User: The target is a putative HTH-type transcriptional regulator: MTVSEVSTQPAITDGSNDGEGMCPHRLVLEHVTSRWGVLVLISLLERPYRFGELRRAIGRVSEKMLTQTLQTLERDGLVHRDAKPVIPPRVDYSLTDLGREAAEQVRALASWTQERMDQVQAARRTYDEAREAYDRARA

The starting nanobody, numbered sequentially along its chain, is: EVQLVESGGGLVQPGGSLTLSCAASGFSISSYYLAWYRQAPGKKRELVAFINIDGGTVYMDSVKGRFTISRDNAKNSVYLQMNSLRAEDTAVYYCAALLLVFVWSSWGQGTLVTVSS

Computed backbone of the complex, before any changes:
């Protein structure tokens, strides 16, 4: 009977602080809240996409930027890349279970902005009116 | 107030064509992603066609080559040209404006399309 050795320490090989102040949690948060990360995650929550479909749905993203975003999210374990062994090559992108959890949080945040915009606009008007009154008093 | 109003639905024979229109009021569509969804009886609402701000489009596989989504920002309207209609296209069709991809801002009331002999 062979007994495998099991490491009791987590394998933290990337994102460890080297004195820069950026922890792994902050890096992942930045990935999922980035401009393209948000749009990729929310798009894939709807359904799986081929690369070209996803690029057309998102719009205004370069092939390079979309590739880098997908690779980053794949490395984080949030996106699954399914390269079909066919000719011509077909690559489908989908969310992992973990990716679905993250995408739902990101979509909820985006939906919050829609649901609360009246309150935000009211606060902005209050700020702008106060700022204008201050500026007039000093002129 | 913000409204999306669909029109152009109706009864059509298989192989026929219809053009659905969606007029927006109370906001400008120019900054929105736009979509057509449909819902057949007993089924979930599904994405039919999507058009981004730049005019890039995505279609569900079963309508690709038969349906065309377009937008006219000057008329504040979005359209769905439906050709080669089939019985399985029978559904209520809904127009949607989306702030982000699939983050809905507004929905229309729907327009019924019936494809039957």

Advisor: Every structure and outcome here is a computational prediction, not an assay result.

User: Do G56L and F102M bring about stronger binding than the starting baseline's?

Advisor: No, predicted binding weakens sharply. Binder Gly56 grazes target Arg56, and Phe102 rests against the target's Ser43, Glu46 and Tyr49. The variant has no reliable pose, so its contacts are unknown, but losing the broad aromatic ring may hurt.

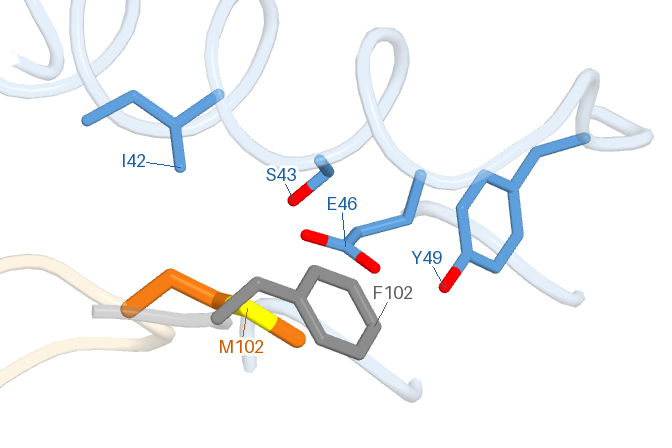
F102M near target Ser43, Glu46 and Tyr49, with the old side chain gray, the new one orange and target residues blue. Here and below, any dashes link polar atoms that lie close in one sampled model; the text follows the consensus of the predictions, so the two can differ.

User: Do N52D, L100M and S105Y strengthen or weaken the complex?

Advisor: They weaken the modelled complex greatly. In the baseline, Asn52 hydrogen-bonds to target Arg56's backbone, Leu100 meets target Leu39, and Ser105 brushes target Gln114. The variant cannot be placed confidently, perhaps partly because aspartate lacks asparagine's hydrogen-bond donor.

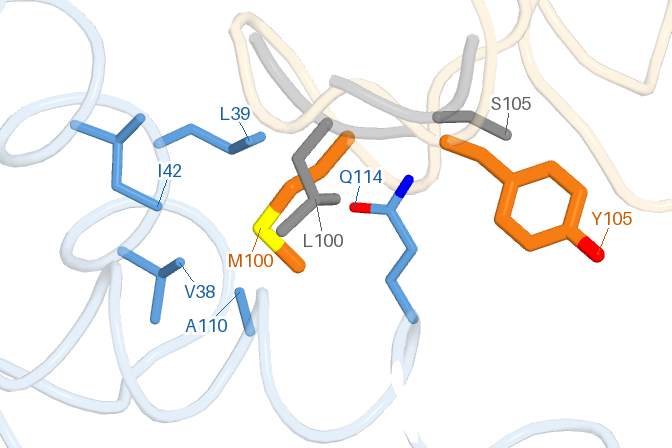
L100M and S105Y with target Leu39 and Gln114.

User: Is the F50A, L100I, V101Y variant a better binder than the baseline?

Advisor: No, it is predicted to be far poorer. The original residues touch target Ala57, Leu39 and Ser43, respectively. Reshaping all three may spoil the fit, though no dependable pose shows how.

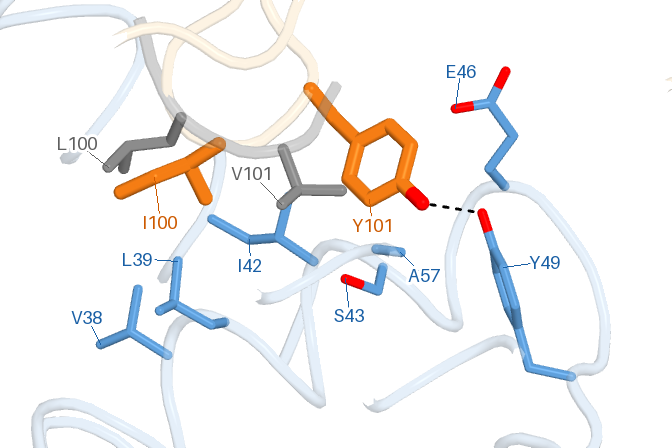
V101Y and L100I with target Leu39, Ser43 and Ala57.

User: Are N52M and L99Y worth making?

Advisor: Probably not; binding is predicted to fall steeply. Methionine cannot reproduce Asn52's bond to target Arg56, and tyrosine adds bulk where Leu99 skims target Thr113 and Gln114. Either could matter, as the new pose is uncertain.

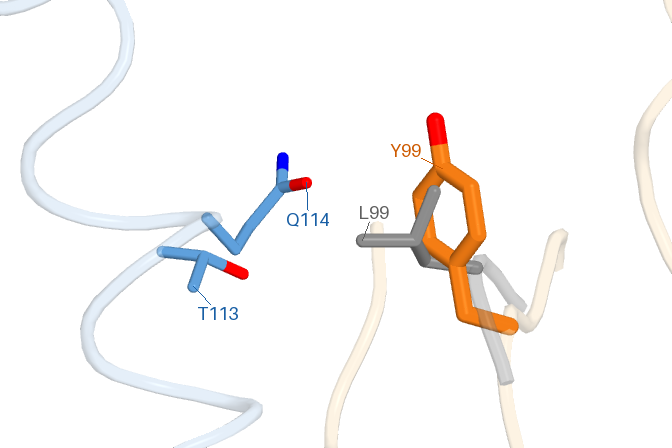
L99Y, overlaid on the baseline pose, beside target Thr113 and Gln114.

User: Do G56Q and V101L give stronger binding?

Advisor: No, computed binding is much weaker. Both add bulk, one beside target Arg56 and the other where Val101 meets target Ser43. Without a trustworthy pose, the cause stays open.

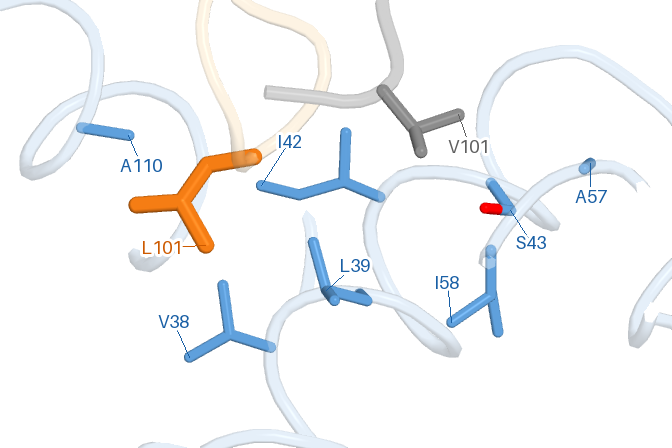
V101L among target Leu39, Ser43 and Ala57.

User: Do Y33W, G56Y and V103A strengthen or weaken the complex?

Advisor: They are predicted to weaken it. Binder Tyr33 hydrogen-bonds to target Ile58's backbone, and Val103 leans on target Ile42. Removing the hydroxyl and trimming the valine may cost both contacts, but the variant's placement is unresolved.

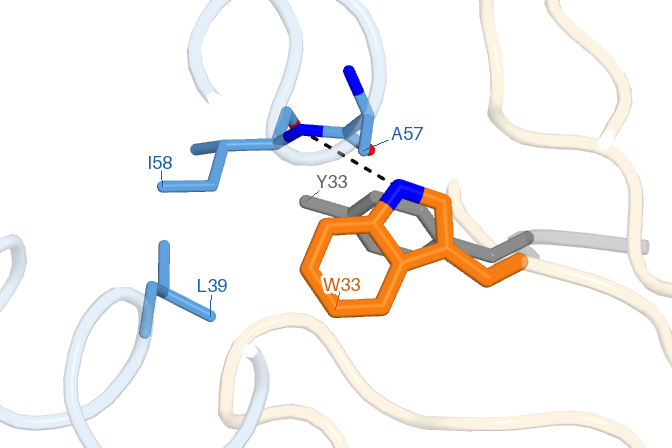
Y33W near target Leu39, Ala57 and Ile58.

User: Is the L98G, L99T variant a better binder?

Advisor: Yes, it is predicted to be far better and becomes the baseline. Binder Leu98 has no stable contact and Leu99 only glancing ones. Now Gly98 brushes target Gln114, while Thr99 hydrogen-bonds to it through both backbone and side chain. A small polar residue plausibly suits that amide, though the two substitutions cannot be credited separately.

Elsewhere, binder Tyr37 and Leu47 settle against target Glu46, and Asn52 gains a bond to target Ala57's backbone, while Val101 leaves target Ser43.

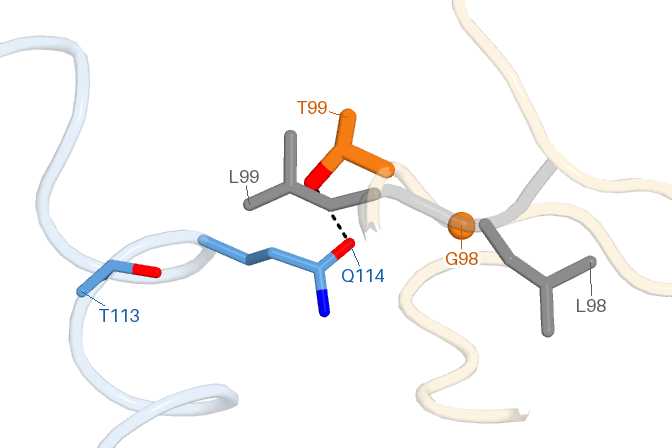
L99T and L98G beside target Thr113 and Gln114.

User: What about Y33N, D54S and F102W? Worth it?

Advisor: Probably not; predicted binding falls. Binder Trp102 adds contact with target Ile42 and a hydrogen bond to target Ser43, but loses target Ala57. Ser54 gives up the salt bridge to target Arg60, and Asn33 drops tyrosine's faint contacts. The lost charge pairing may outweigh the gains.

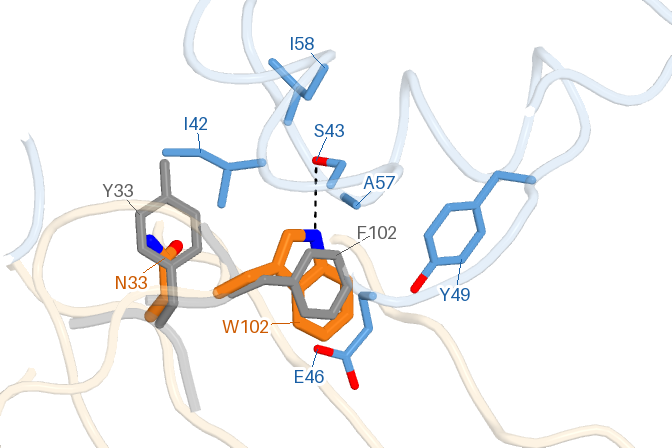
F102W and Y33N with target Ile42, Ser43, Ala57 and Ile58.

User: Do D54E, L100F and V101I bring about stronger binding?

Advisor: Yes, stronger binding is predicted, making this the baseline. Binder Glu54 keeps the salt bridge and also lies against target Arg60. Phe100 extends leucine's contact with target Leu39 to the target's Val38, Ile42 and Ala110, while Ile101 adds target Ile58. Fuller coverage of this hydrophobic patch probably helps, though no substitution is isolated. Binder Val103 also gains target Arg107, while Ser105 loses a bond to target Gln114.

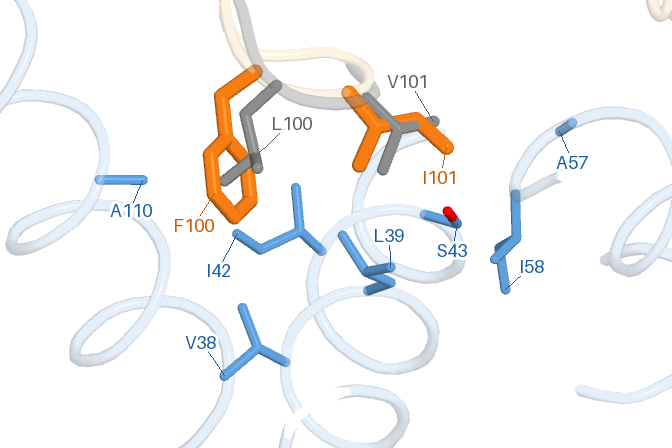
V101I and L100F among target Val38, Leu39, Ile42, Ile58 and Ala110.

User: Do F50V and F102Y strengthen or weaken the complex?

Advisor: They weaken it in the model. Binder Tyr102 keeps the ring's contacts and adds a hydrogen bond to target Tyr49, but Val50 no longer reaches target Ala57. Binder Tyr37, Leu47 and Asn52 lose interactions too. Despite new bonds to the target backbone, the smaller residue at binder position 50 may leave this face poorly supported.

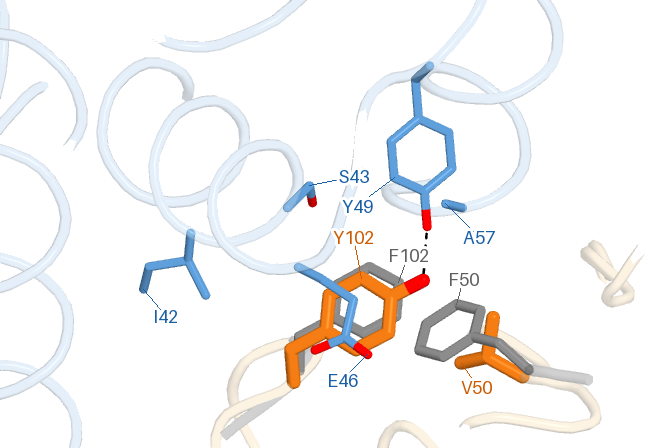
F102Y and F50V with target Glu46, Tyr49 and Ala57.

User: Is the F100Y, I101V, F102H variant better than the baseline?

Advisor: No, it is expected to bind far more poorly. Binder Tyr100 hydrogen-bonds to target Thr113 but abandons the target's Val38, Leu39 and Ile42, and Val101 loses target Ile58. His102 retains its neighbours and bonds to target Tyr49. The polar gains apparently cannot repay the lost hydrophobic packing.

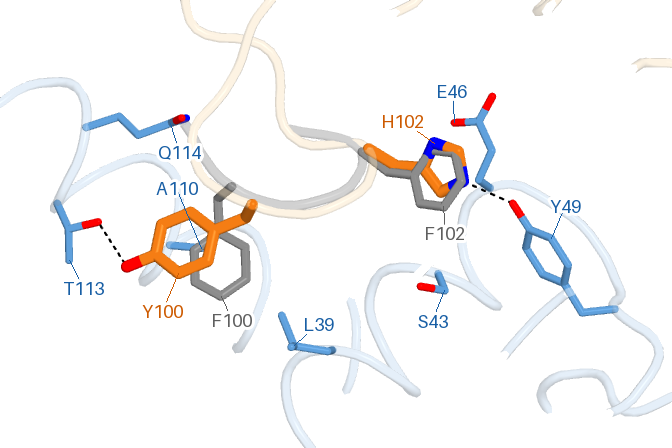
F102H and F100Y with target Leu39, Tyr49 and Thr113.

User: Are N52L, G56A and V103Y worthwhile?

Advisor: Probably not; a large drop in binding is predicted. Leucine cannot make Asn52's bonds to the target backbone at Arg56 and Ala57. Alanine adds a methyl near target Arg56, and tyrosine may not fit Val103's place against target Ile42, Arg107 and Ser111. No clear pose emerges to confirm this.

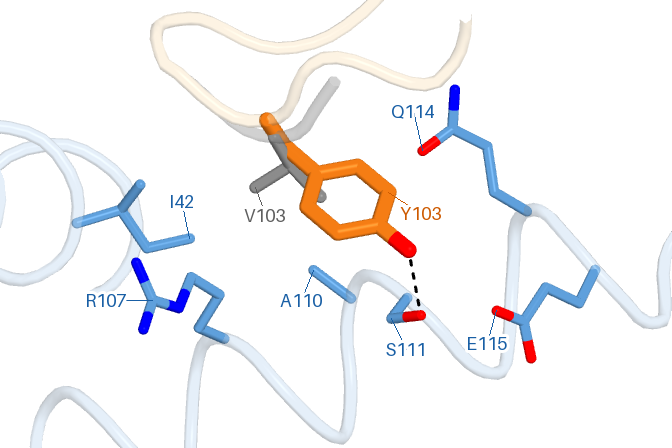
V103Y near target Ile42, Arg107 and Ser111.

User: Do T99L and I101L produce stronger binding?

Advisor: No, modelled binding weakens. Binder Leu99 keeps the backbone bond to target Gln114 but trades the side-chain bond for packing, a plausible cost. Leu101 touches the same residues as isoleucine, although its shape could matter, and binder Val103 loses target Arg107.

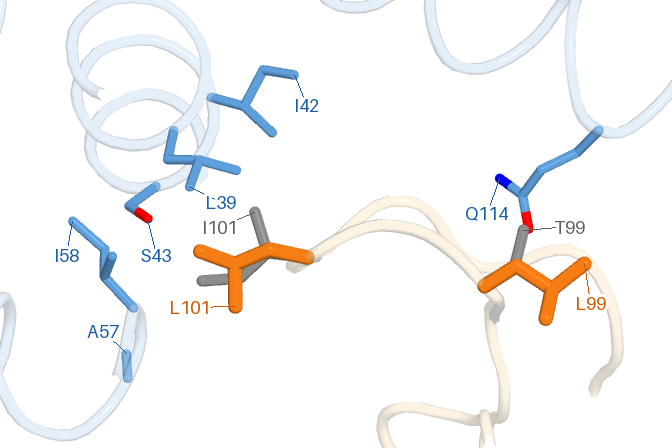
I101L and T99L with target Leu39, Ile58 and Gln114.

User: Do V58I and F100L strengthen or weaken the complex?

Advisor: They are expected to weaken it. Binder Ile58 keeps valine's contacts with target Tyr49, Glu53 and Ala57. Leu100 touches target Ala110 and Gln114 but leaves the target's Val38, Leu39 and Ile42, suggesting that the missing phenyl ring is the larger cost.

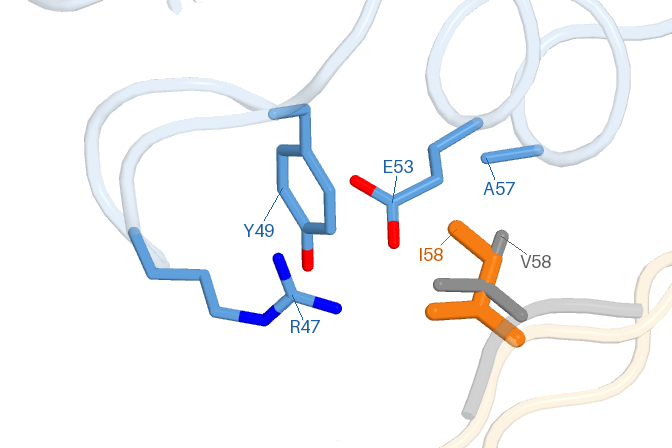
V58I beside target Tyr49, Glu53 and Ala57.

User: Is the T57Y, I101H, V103Y variant a better binder?

Advisor: No, it is predicted to be much poorer. Binder Tyr57 preserves the backbone bond to target Arg56. His101 gains a bond to target Ser43 but puts a polar ring among hydrophobic neighbours. Tyr103 bonds to target Glu115 while leaving target Ile42 and Arg107. Binder positions 99 and 103 both lose their backbone bonds to target Gln114, which may unseat the loop.

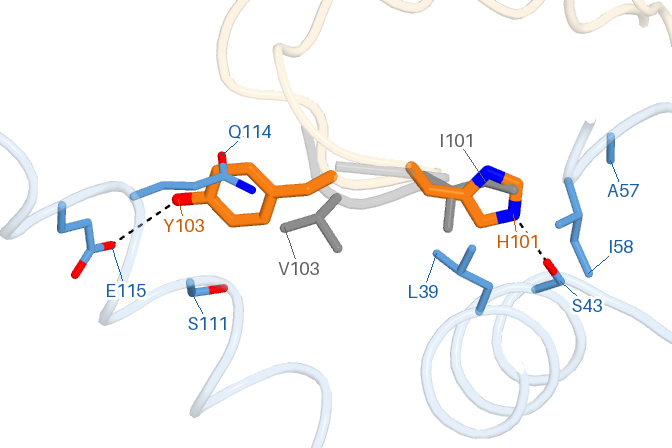
I101H and V103Y with target Ser43, Gln114 and Glu115.

User: Would G56Y and G98A be worth it?

Advisor: Probably not; computed binding falls sharply. Binder Tyr56 makes fuller contact with target Arg56, and Ala98, like glycine, only grazes target Gln114. However, binder Thr57 loses its backbone bond, Ile101 loses target Leu39, and Val103 loses target Arg107. One or both glycines may permit a loop shape that larger residues disturb.

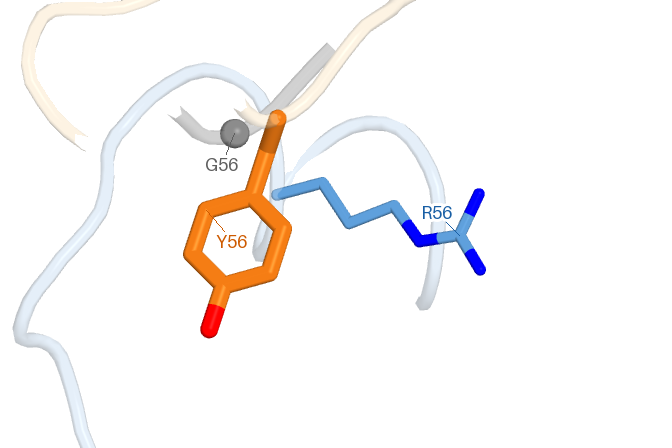
G56Y beside target Arg56.

User: Which design is best overall?

Advisor: The one carrying D54E, L98G, L99T, L100F and V101I, predicted to bind far better than the start, with a confidently modelled interface: EVQLVESGGGLVQPGGSLTLSCAASGFSISSYYLAWYRQAPGKKRELVAFINIEGGTVYMDSVKGRFTISRDNAKNSVYLQMNSLRAEDTAVYYCAAGTFIFVWSSWGQGTLVTVSS

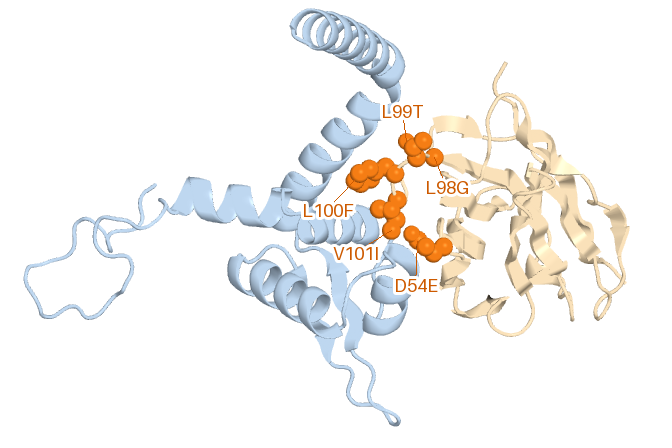
The whole final complex, with the target pale blue, the binder pale orange and side chains that differ from the start as orange spheres.

User: What does this target want from a binder?

Advisor: Because the substitutions come in groups, individual preferences are inferred. In CDR3, the predictions favor hydrophobic side chains against the target's helices: Phe100 on target Val38, Leu39, Ile42 and Ala110; Ile101 on target Leu39, Ala57 and Ile58; Phe102 on target Ser43, Glu46 and Tyr49; and compact Val103 on target Ile42. Beside them, they favor tiny Gly98 and polar Thr99, which hydrogen-bonds to target Gln114.

In CDR2, they favor aromatic Phe50 on target Ala57, Asn52 bonding to the target backbone, Thr57's backbone bonding to target Arg56, and an acidic residue at position 54 facing target Arg60. Framework Tyr37 and Leu47 add support at target Glu46.

The predictions disfavor enlarging the binder's Gly56, replacing its Asn52, shrinking its Phe50 or Phe100, and putting polar rings at its positions 100 to 103, even when these add hydrogen bonds.